# A minibinder against trehalose 6-phosphate phosphatase

The target is trehalose 6-phosphate phosphatase from Microbacteriaceae.

Target sequence: MVSRLPRGTRGRDDGAPGVARAPGRPQVSALDPGLDTALARLAETEHLLVALDFDGTLAPFVDRPEDARALPEARLAVDRLLEVSHTTVAYVSGRAVDSLQLATDAQQGVLLVGSHGAEYRFDGVDAHPPLDAEDSERVTALARAFAGFPDEHPGAKIERKPAGFAVHTRGLDADAVFRAENDARRIIADVAPDATVRDGKNVLEFSVLSATKGDGIDHLRDYTGATAVLYAGDDVTDEDAFAVLGEGDLPLKSGEGPTMAPYRVSGPEEVARVLDRLATLRAATGR

Starting binder sequence: SEREEIDRKFLAMKGEMEELLAPLKARVEAGEAEVAEQAAYFADKDVDELNGEQQEYYKEWNRSKSELRQQRALYGRYFRAYERVIADYLAS

A model of the two together, with the target as the first chain:
């Protein structure tokens, strides 16, 4: 069983360079020397991308997802990183980009990757991954298959989206909703069985895009021209992002559990310390 | 030696990836069993004649199938990464 609970336990302070000491309180643990060395190396890269998961990485878990907020120290560290030239920050999340922007109160200049890599908000421009020919054919086939759907399900409405469709069932009684959604699922299973399907209130959404956080990282790298990437994440879906990182990059696991990331911290508090240290190191390179 | 360091890093990475894969595989197997049980329940039923309680179970079945598809995709991506690590090592 892979544990996802952050360690959240205090460590011993080793006096790592650049860590400020607060009067009258025990100093938080110094960063692992291996991690600190990797941060220093990372800070020398020509174009740095700092890509960050939100829930469980920048923000402690809370009962209601809409109440999640980044730790103040994490936000301050991101602010510092955004002030250094040739340094880009991105938030990468399973949340839809609107929800992600609200929860993060995203700073000007932060790039957003939402819906596990299926949504982008870069410099105020919303986009999605381009459809390849196979996906475009599947969207076209779905459009054809749904052409008669409004007639067969009176009151249901079809919304065309760039990579899929939404079936809206507001105002239908429960039996009519069930029939409409069941028929929609039959069509999807026949035409695009790999499509992502999401249930919402009075809506069934589906998309031919099955993106990952790794796809989001690849797109961020192409968009920014990043020469090295730090990625921090705490969940099994963040392993997809670690998987696309290579030599010179810094995969950072937040919390307990097995990971392919060679570097680990205990939770959001330590992630904030990593980001703060990186900001200090990056600023010192004269960028 | 440099070869000993390569071997050590490989064994450590392989072990970590195997620990990651095991619970993912268990989730897939549990999801497969659940979906199969639900499928068997509906095998002799006409979906257009389900009562309200059966409609709720049918909706649950759809959620289980969607969840299983996601779990299989995740496991598959990690398993391919694991195979690549082994292949790269054997080529070294």
């Amino acid at each position: 069983m892979v544990s996802r609970l952050p360690r959240g336990t205090r460590g011993r302070d080793d006096g790592a360079p650049g860590v400020a000491r607060a009067p009258g309180r025990p100093q938080v643990s110094a960063l692992d020397p291996g991690l600190d060395t990797a941060l220093a190396r990372l800070a020398e890269t020509e174009h740095l991308l700092v890509a960050l998961d939100f829930d469980g990485t920048l923000a402690p878990f809370v009962d209601r997802p809409e109440d999640a907020r980044a730790l103040p120290e994490a936000r301050l560290a991101v602010d510092r990183l955004l002030e250094v030239s040739h340094t880009t920050v991105a938030y990468v999340s399973g949340r839809a980009v609107d929800s992600l922007q609200l929860a993060t109160d995203a700073q000007q200049g932060v790039l957003l990757v939402g819906s596990h890599g299926a949504e982008y908000r870069f410099d105020g421009v919303d986009a999605h991954p381009p459809l390849d020919a196979e996906d475009s054919e599947r969207v076209t086939a779905l459009a054809r298959a749904f052409a008669g759907f409004p007639d067969e399900h009176p009151g249901a409405k079809i919304e065309r989206k760039p990579a899929g469709f939404a079936v809206h069932t507001r105002g239908l009684d429960a039996d009519a909703v069930f029939r409409a959604e069941n028929d929609a699922r039959r069509i999807i299973a026949d035409v695009a069985p790999d499509a992502t399907v999401r249930d919402g209130k009075n809506v069934l959404e589906f998309s031919v895009l099955s993106a990952t956080k790794g796809d989001g990282i690849d797109h961020l790298r192409d968009y920014t021209g990043a020469t090295a990437v730090l990625y921090a994440g705490d969940d099994v879906t963040d392993e997809d992002a670690f998987a696309v990182l290579g030599e010179g990059d810094l995969p950072l696991k937040s919390g307990e559990g097995p990971t392919m990331a060679p570097y680990r911290v205990s939770g959001p508090e330590e992630v904030a310390r990593v980001l703060d240290r990186l900001a200090t190191l990056r600023a010192a390179t004269g960028r | 030696s440099e070869r000993e360091e390569i071997d050590r890093k490989f064994l450590a990475m392989k072990g970590e990836m195997e620990e990651l894969l095991a619970p993912l595989k268990a989730r897939v197997e549990a999801g497969e069993a659940e979906v199969a049980e639900q499928a068997a329940y509906f095998a002799d039923k006409d979906v257009d004649e389900l009562n309200g309680e059966q409609q709720e179970y049918y909706k649950e079945w759809n959620r289980s199938k969607s969840e299983l598809r996601q779990q299989r995709a995740l496991y598959g991506r990690y398993f391919r990464a694991y195979e690549r690590v082994i292949a790269d090592y054997l080529a070294s």

Every structure and every effect on binding described here is computed, not measured.

## The middle of helix 2

The first design carries N62Y, on the binder's second helix, and should bind less tightly than the start, which remains the running best. Neither binder can be placed reliably on the target, so there are no trustworthy contacts to explain the difference.

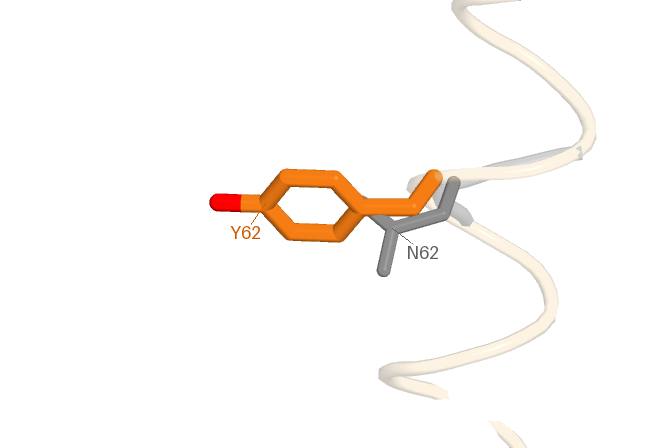
N62Y, with the old binder laid onto the new pose: the old side chain is gray and the new one orange, while target residues, blue in close-ups, are too distant to appear. Here and below, any dashes link polar atoms that lie close in one sampled model; some don't hold up in repeat predictions, and the text doesn't count them.

One turn along the helix, S66D is predicted to bind far more strongly and becomes the running best. The binder now has a well-defined position, in which D66 forms a salt bridge with the target's R185 and rests against its V197. Serine is short and neutral, so the likely explanation is that a carboxylate paired with the arginine gives the helix an anchor it lacked.

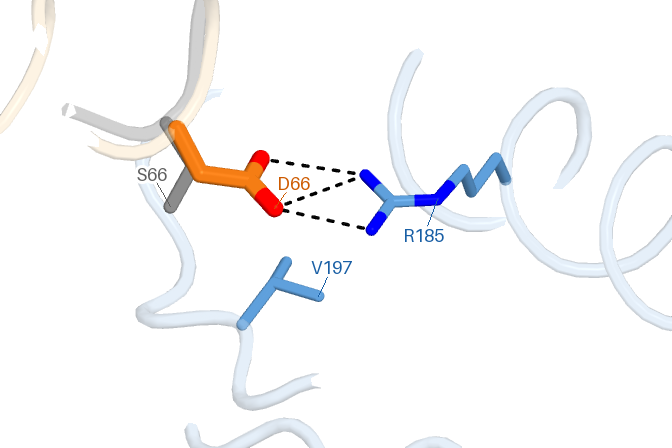
S66D beside the target's R185 and V197.

## Helix 1 and the flanks of helix 2

Following L24R, on helix 1, the complex shows impaired binding in the model, and the swap is dropped. Leucine sits against the target's V236, whereas arginine only grazes it. The binder's Y78 also loses its packing and backbone hydrogen bond with the target's D240, although binder L20 gains a contact with target T259. A charged side chain seems a poor replacement for leucine beside a hydrophobic valine.

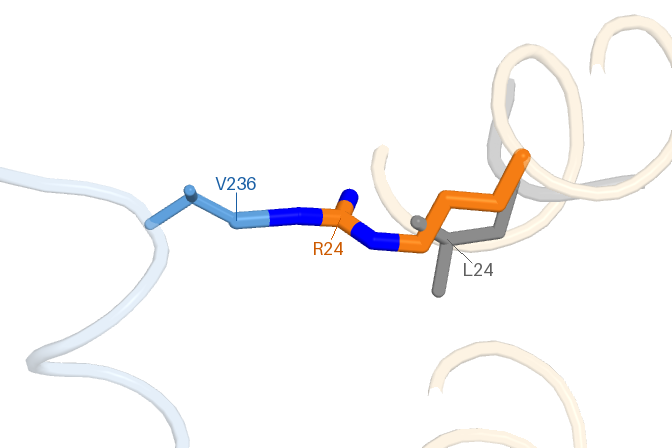
L24R beside the target's V236.

The swap Q55V, early in helix 2, is computed to destabilize binding and is not kept. Glutamine both hydrogen-bonds to the target's D175 and lies against its F178. Valine preserves the ring contact but has no polar group to offer the aspartate. That probably accounts for the loss, despite a new hydrogen bond from binder Y58 to target N182.

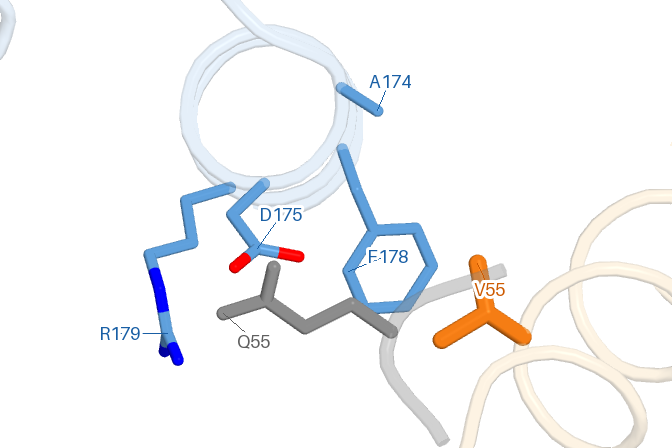
Q55V with the target's A174, D175, F178 and R179.

Next to the running best, a design combining P23Y on helix 1 with Y78I on helix 2 is expected to bind better, and both swaps are carried forward. Proline makes no lasting contact, while Y23 reaches the target's V236 and P258. At position 78, tyrosine hydrogen-bonds to the backbone of the target's V236 and D240 and leans on both, as well as on E239. Isoleucine retains only E239 and adds the target's M260. More hydrophobic packing may outweigh the lost hydrogen bonds, but neither swap can be credited alone.

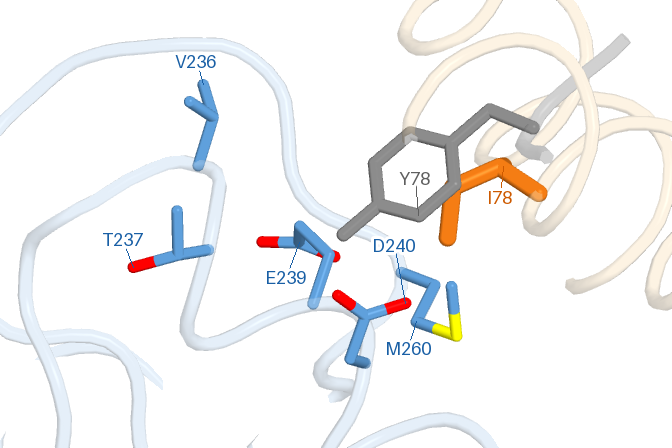
Y78I with the target's V236, T237, E239, D240 and M260.

The K59R design should bind about as well as the running best, so lysine stays at this helix 2 position. Lysine pairs with the target's E181. Arginine keeps that salt bridge, adds one to the target's D199 and touches its F178. The added contacts bring no clear benefit, perhaps because either positive charge already serves this acidic patch.

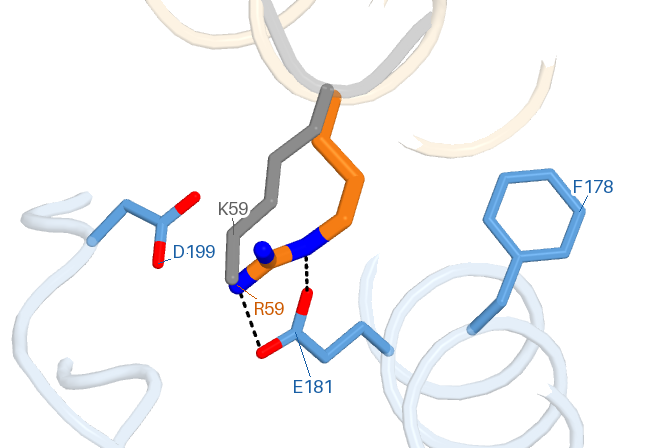
K59R with the target's F178, E181 and D199.

With E19D on helix 1 and R77A on helix 2, the next design is predicted to bind less strongly, and neither swap is kept. E19 lies against the target's P258, which the shorter aspartate scarcely reaches. Alanine gives up both R77's salt bridge to the target's D240 and its contact with T212. The binder also shifts, bringing its L74 onto the target's D240 and taking its I78 off M260. The lost ion pair is a plausible cause, but the two swaps cannot be separated.

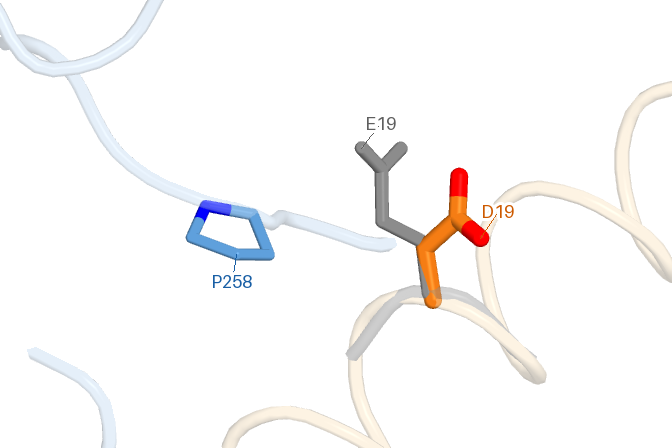
E19D beside the target's P258.

Following L74Y, on helix 2, modelled binding is impaired, so leucine remains. Leucine contacts the target's V236, and tyrosine spreads onto its T237 and D240 as well. Binder R77 also gains packing against D240, but binder Y23 loses its hold on V236. The larger ring may crowd a patch that both helices share, so touching more of the target need not help.

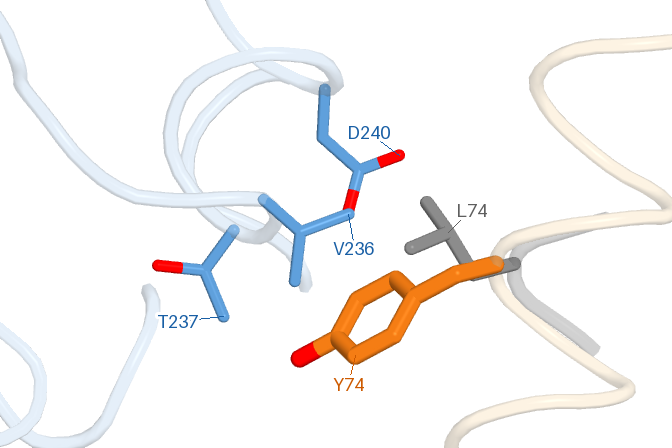
L74Y with the target's V236, T237 and D240.

## The N-terminal stretches of the helices

K9H, early in helix 1, is computed to be roughly neutral for binding and is not adopted. Neither lysine nor histidine makes a persistent contact with the target, as befits a position outside the working interface.

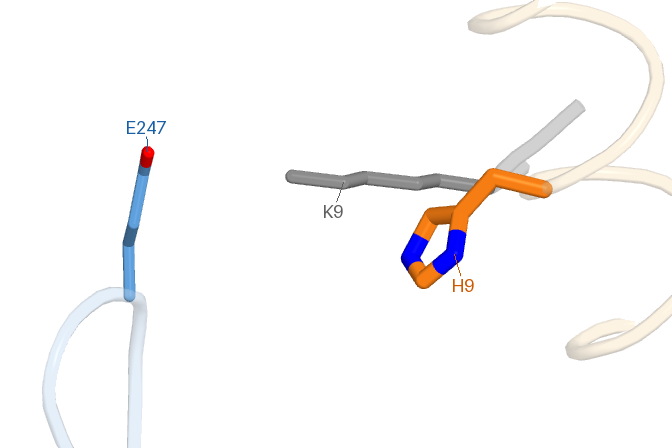
K9H with the target's E247.

Compared with the running best, the Q55R design is expected to bind about equally well, and glutamine stays. Arginine replaces the hydrogen bond to the target's D175 with a salt bridge and packing, while still lying against its F178. The binder moves, gaining hydrogen bonds from its Y58 to the target's N182 and from its R69 to the backbone of the target's P193. Taken with Q55V, this suggests that position 55 benefits from a long polar side chain that reaches D175, charged or not.

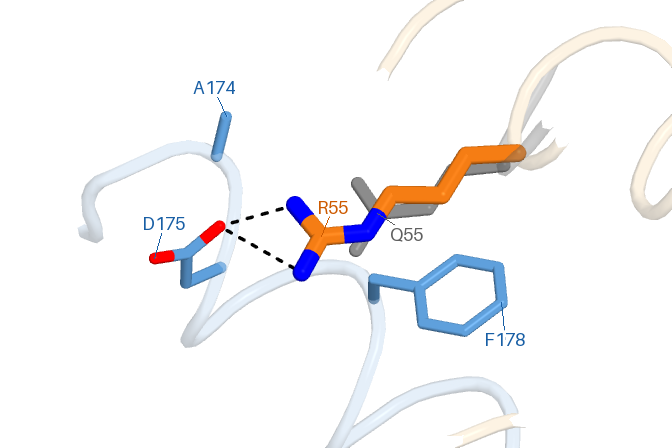
Q55R with the target's A174, D175 and F178.

## Around the target's V236 and F178

The design pairing Y23L on helix 1 with Q55W on helix 2 should bind far less tightly than the running best, and it is set aside. Before the swaps, Y23 covers the target's V236 and P258, and Q55 engages its D175 and F178. Afterwards the binder has no reliable placement, so new contacts cannot be read. Leucine has less reach than tyrosine, and tryptophan is bulkier and less polar than glutamine. Both patches may therefore suffer, though either swap could be responsible.

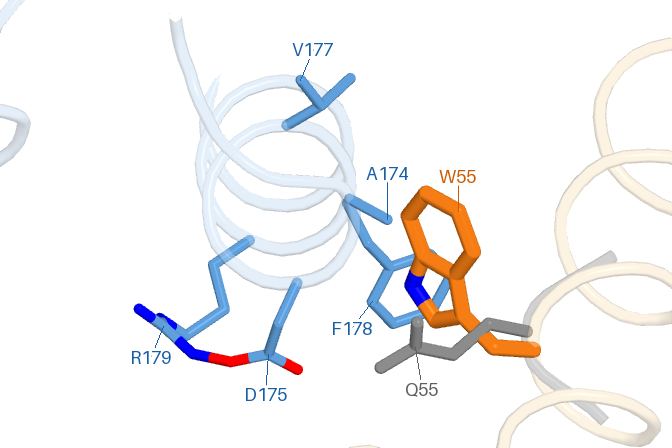
Q55W, laid onto the earlier design's pose, with the target's A174, D175, V177, F178 and R179.

For L74N, predicted binding is about as strong as that of the running best, which keeps its leucine. Asparagine exchanges leucine's packing against the target's V236 for hydrogen bonds to that residue's backbone and to the target's D240. The trade appears even. Since tyrosine fares worse here, modest size may matter more than polarity.

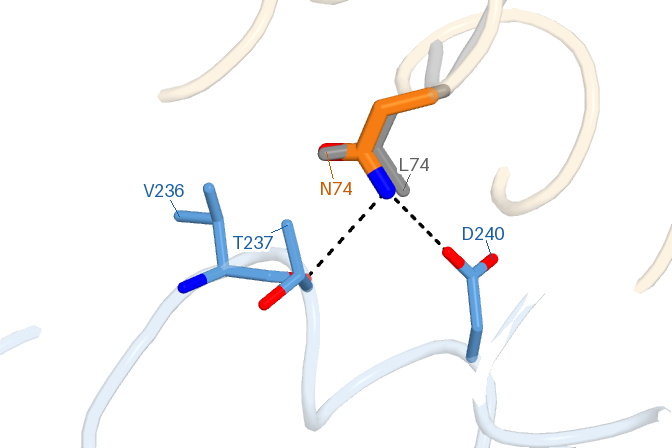
L74N with the target's V236, T237 and D240.

Following E16G on helix 1 and Y58F on helix 2, the complex shows essentially unchanged binding in the model, and neither swap is retained. Position 16 only brushes the target's T259 and M260, whether it is glutamate or glycine. Phenylalanine rests on the target's F178 as tyrosine does, and binder R69 gains a hydrogen bond to the backbone of target P193. Unless opposing effects cancel, neither the glutamate side chain nor the tyrosine hydroxyl seems to contribute much.

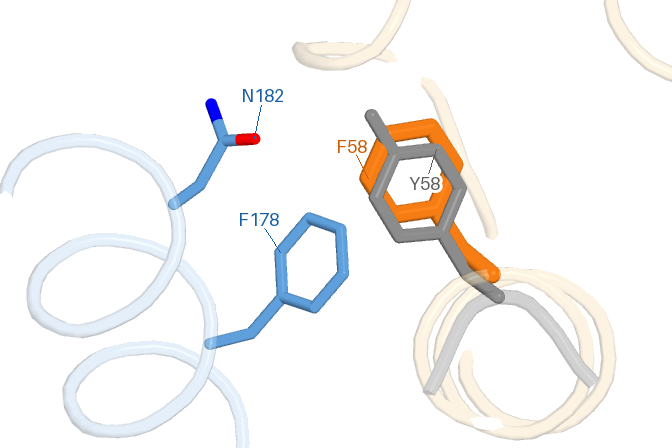
Y58F with the target's F178 and N182.

## The target's R185 and its M260 loop

N62Y, now made in the running best, is computed to be strongly destabilizing for binding and is again left out. Asparagine sits against the target's R185, the same arginine that pairs with binder D66. With tyrosine there, the binder no longer settles into a dependable position. The ring may simply be too large for this spot. Disruption of the D66 salt bridge could contribute, but is unlikely to be the whole story, because the swap also fares worse in the start, which has S66.

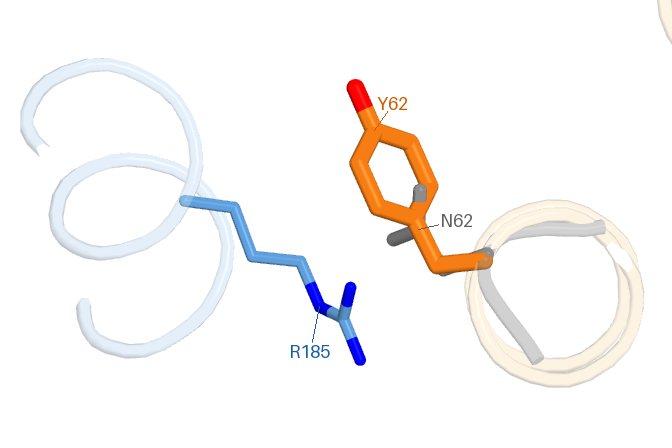
N62Y, laid onto the earlier design's pose, beside the target's R185.

Next to the running best, the E16R design is predicted to bind better, and it takes over. Where glutamate only skims the target's T259 and M260, arginine lies along its M260, A261 and P262 and hydrogen-bonds to the M260 backbone. Since the design with glycine here is about neutral, the gain probably comes from what arginine adds rather than from removing a negative charge. Its long chain can follow the loop, and its guanidinium group can donate to a backbone carbonyl.

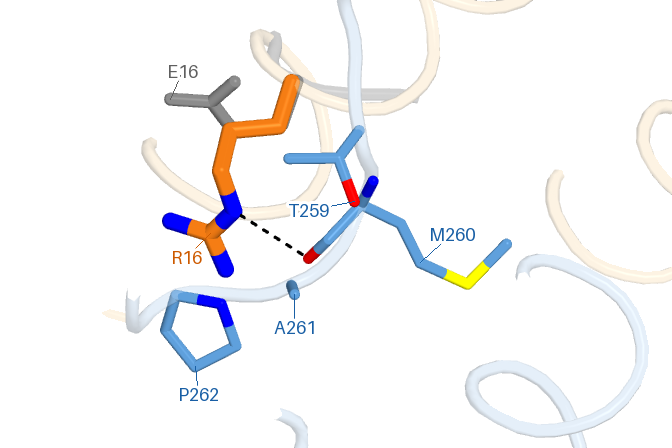
E16R with the target's T259, M260, A261 and P262.

## The whole interface

The best design overall carries E16R, P23Y, S66D and Y78I, and is predicted to bind far better than the start, with a well-defined interface.

Final binder sequence: SEREEIDRKFLAMKGRMEELLAYLKARVEAGEAEVAEQAAYFADKDVDELNGEQQEYYKEWNRSKDELRQQRALYGRIFRAYERVIADYLAS

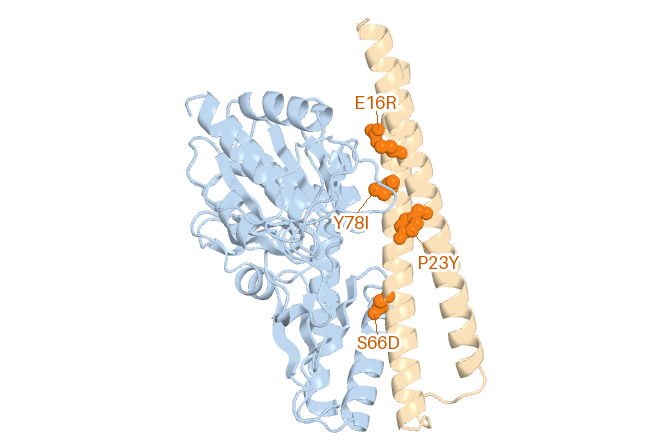
The final complex, with the target pale blue, the binder pale orange and the side chains that differ from the start as orange spheres.

The predictions favor a binder that engages two regions of this target. The first is largely charged and is met mainly by helix 2. Here the clearest preference is for aspartate at binder position 66, opposite the target's R185, with a compact residue such as asparagine at 62. Position 59 takes either lysine or arginine against the target's E181, and position 55 takes glutamine or arginine to reach its D175. Binder R63 pairs with the target's D199, while binder V47, L50 and an aromatic ring at 58 gather around its F178, although positions 47, 50 and 63 are untested.

The second region, around the target's V236 and its loop from P258 to P262, mostly favors packing. On the binder, that means arginine at 16 along the loop, leucine at 24, and tyrosine at 23 together with isoleucine at 78, supported by the untested M17 and L20. Position 74 accepts a mid-sized side chain, either leucine or asparagine, and E19 and R77 are best kept for the target's P258 and D240, respectively.

The predictions argue against tyrosine at binder position 62 or 74, arginine at 24, valine at 55, and the pairs E19D with R77A and Y23L with Q55W. In both regions they favor side chains that fit the available space and suit their partner's chemistry over those that merely touch more of the target.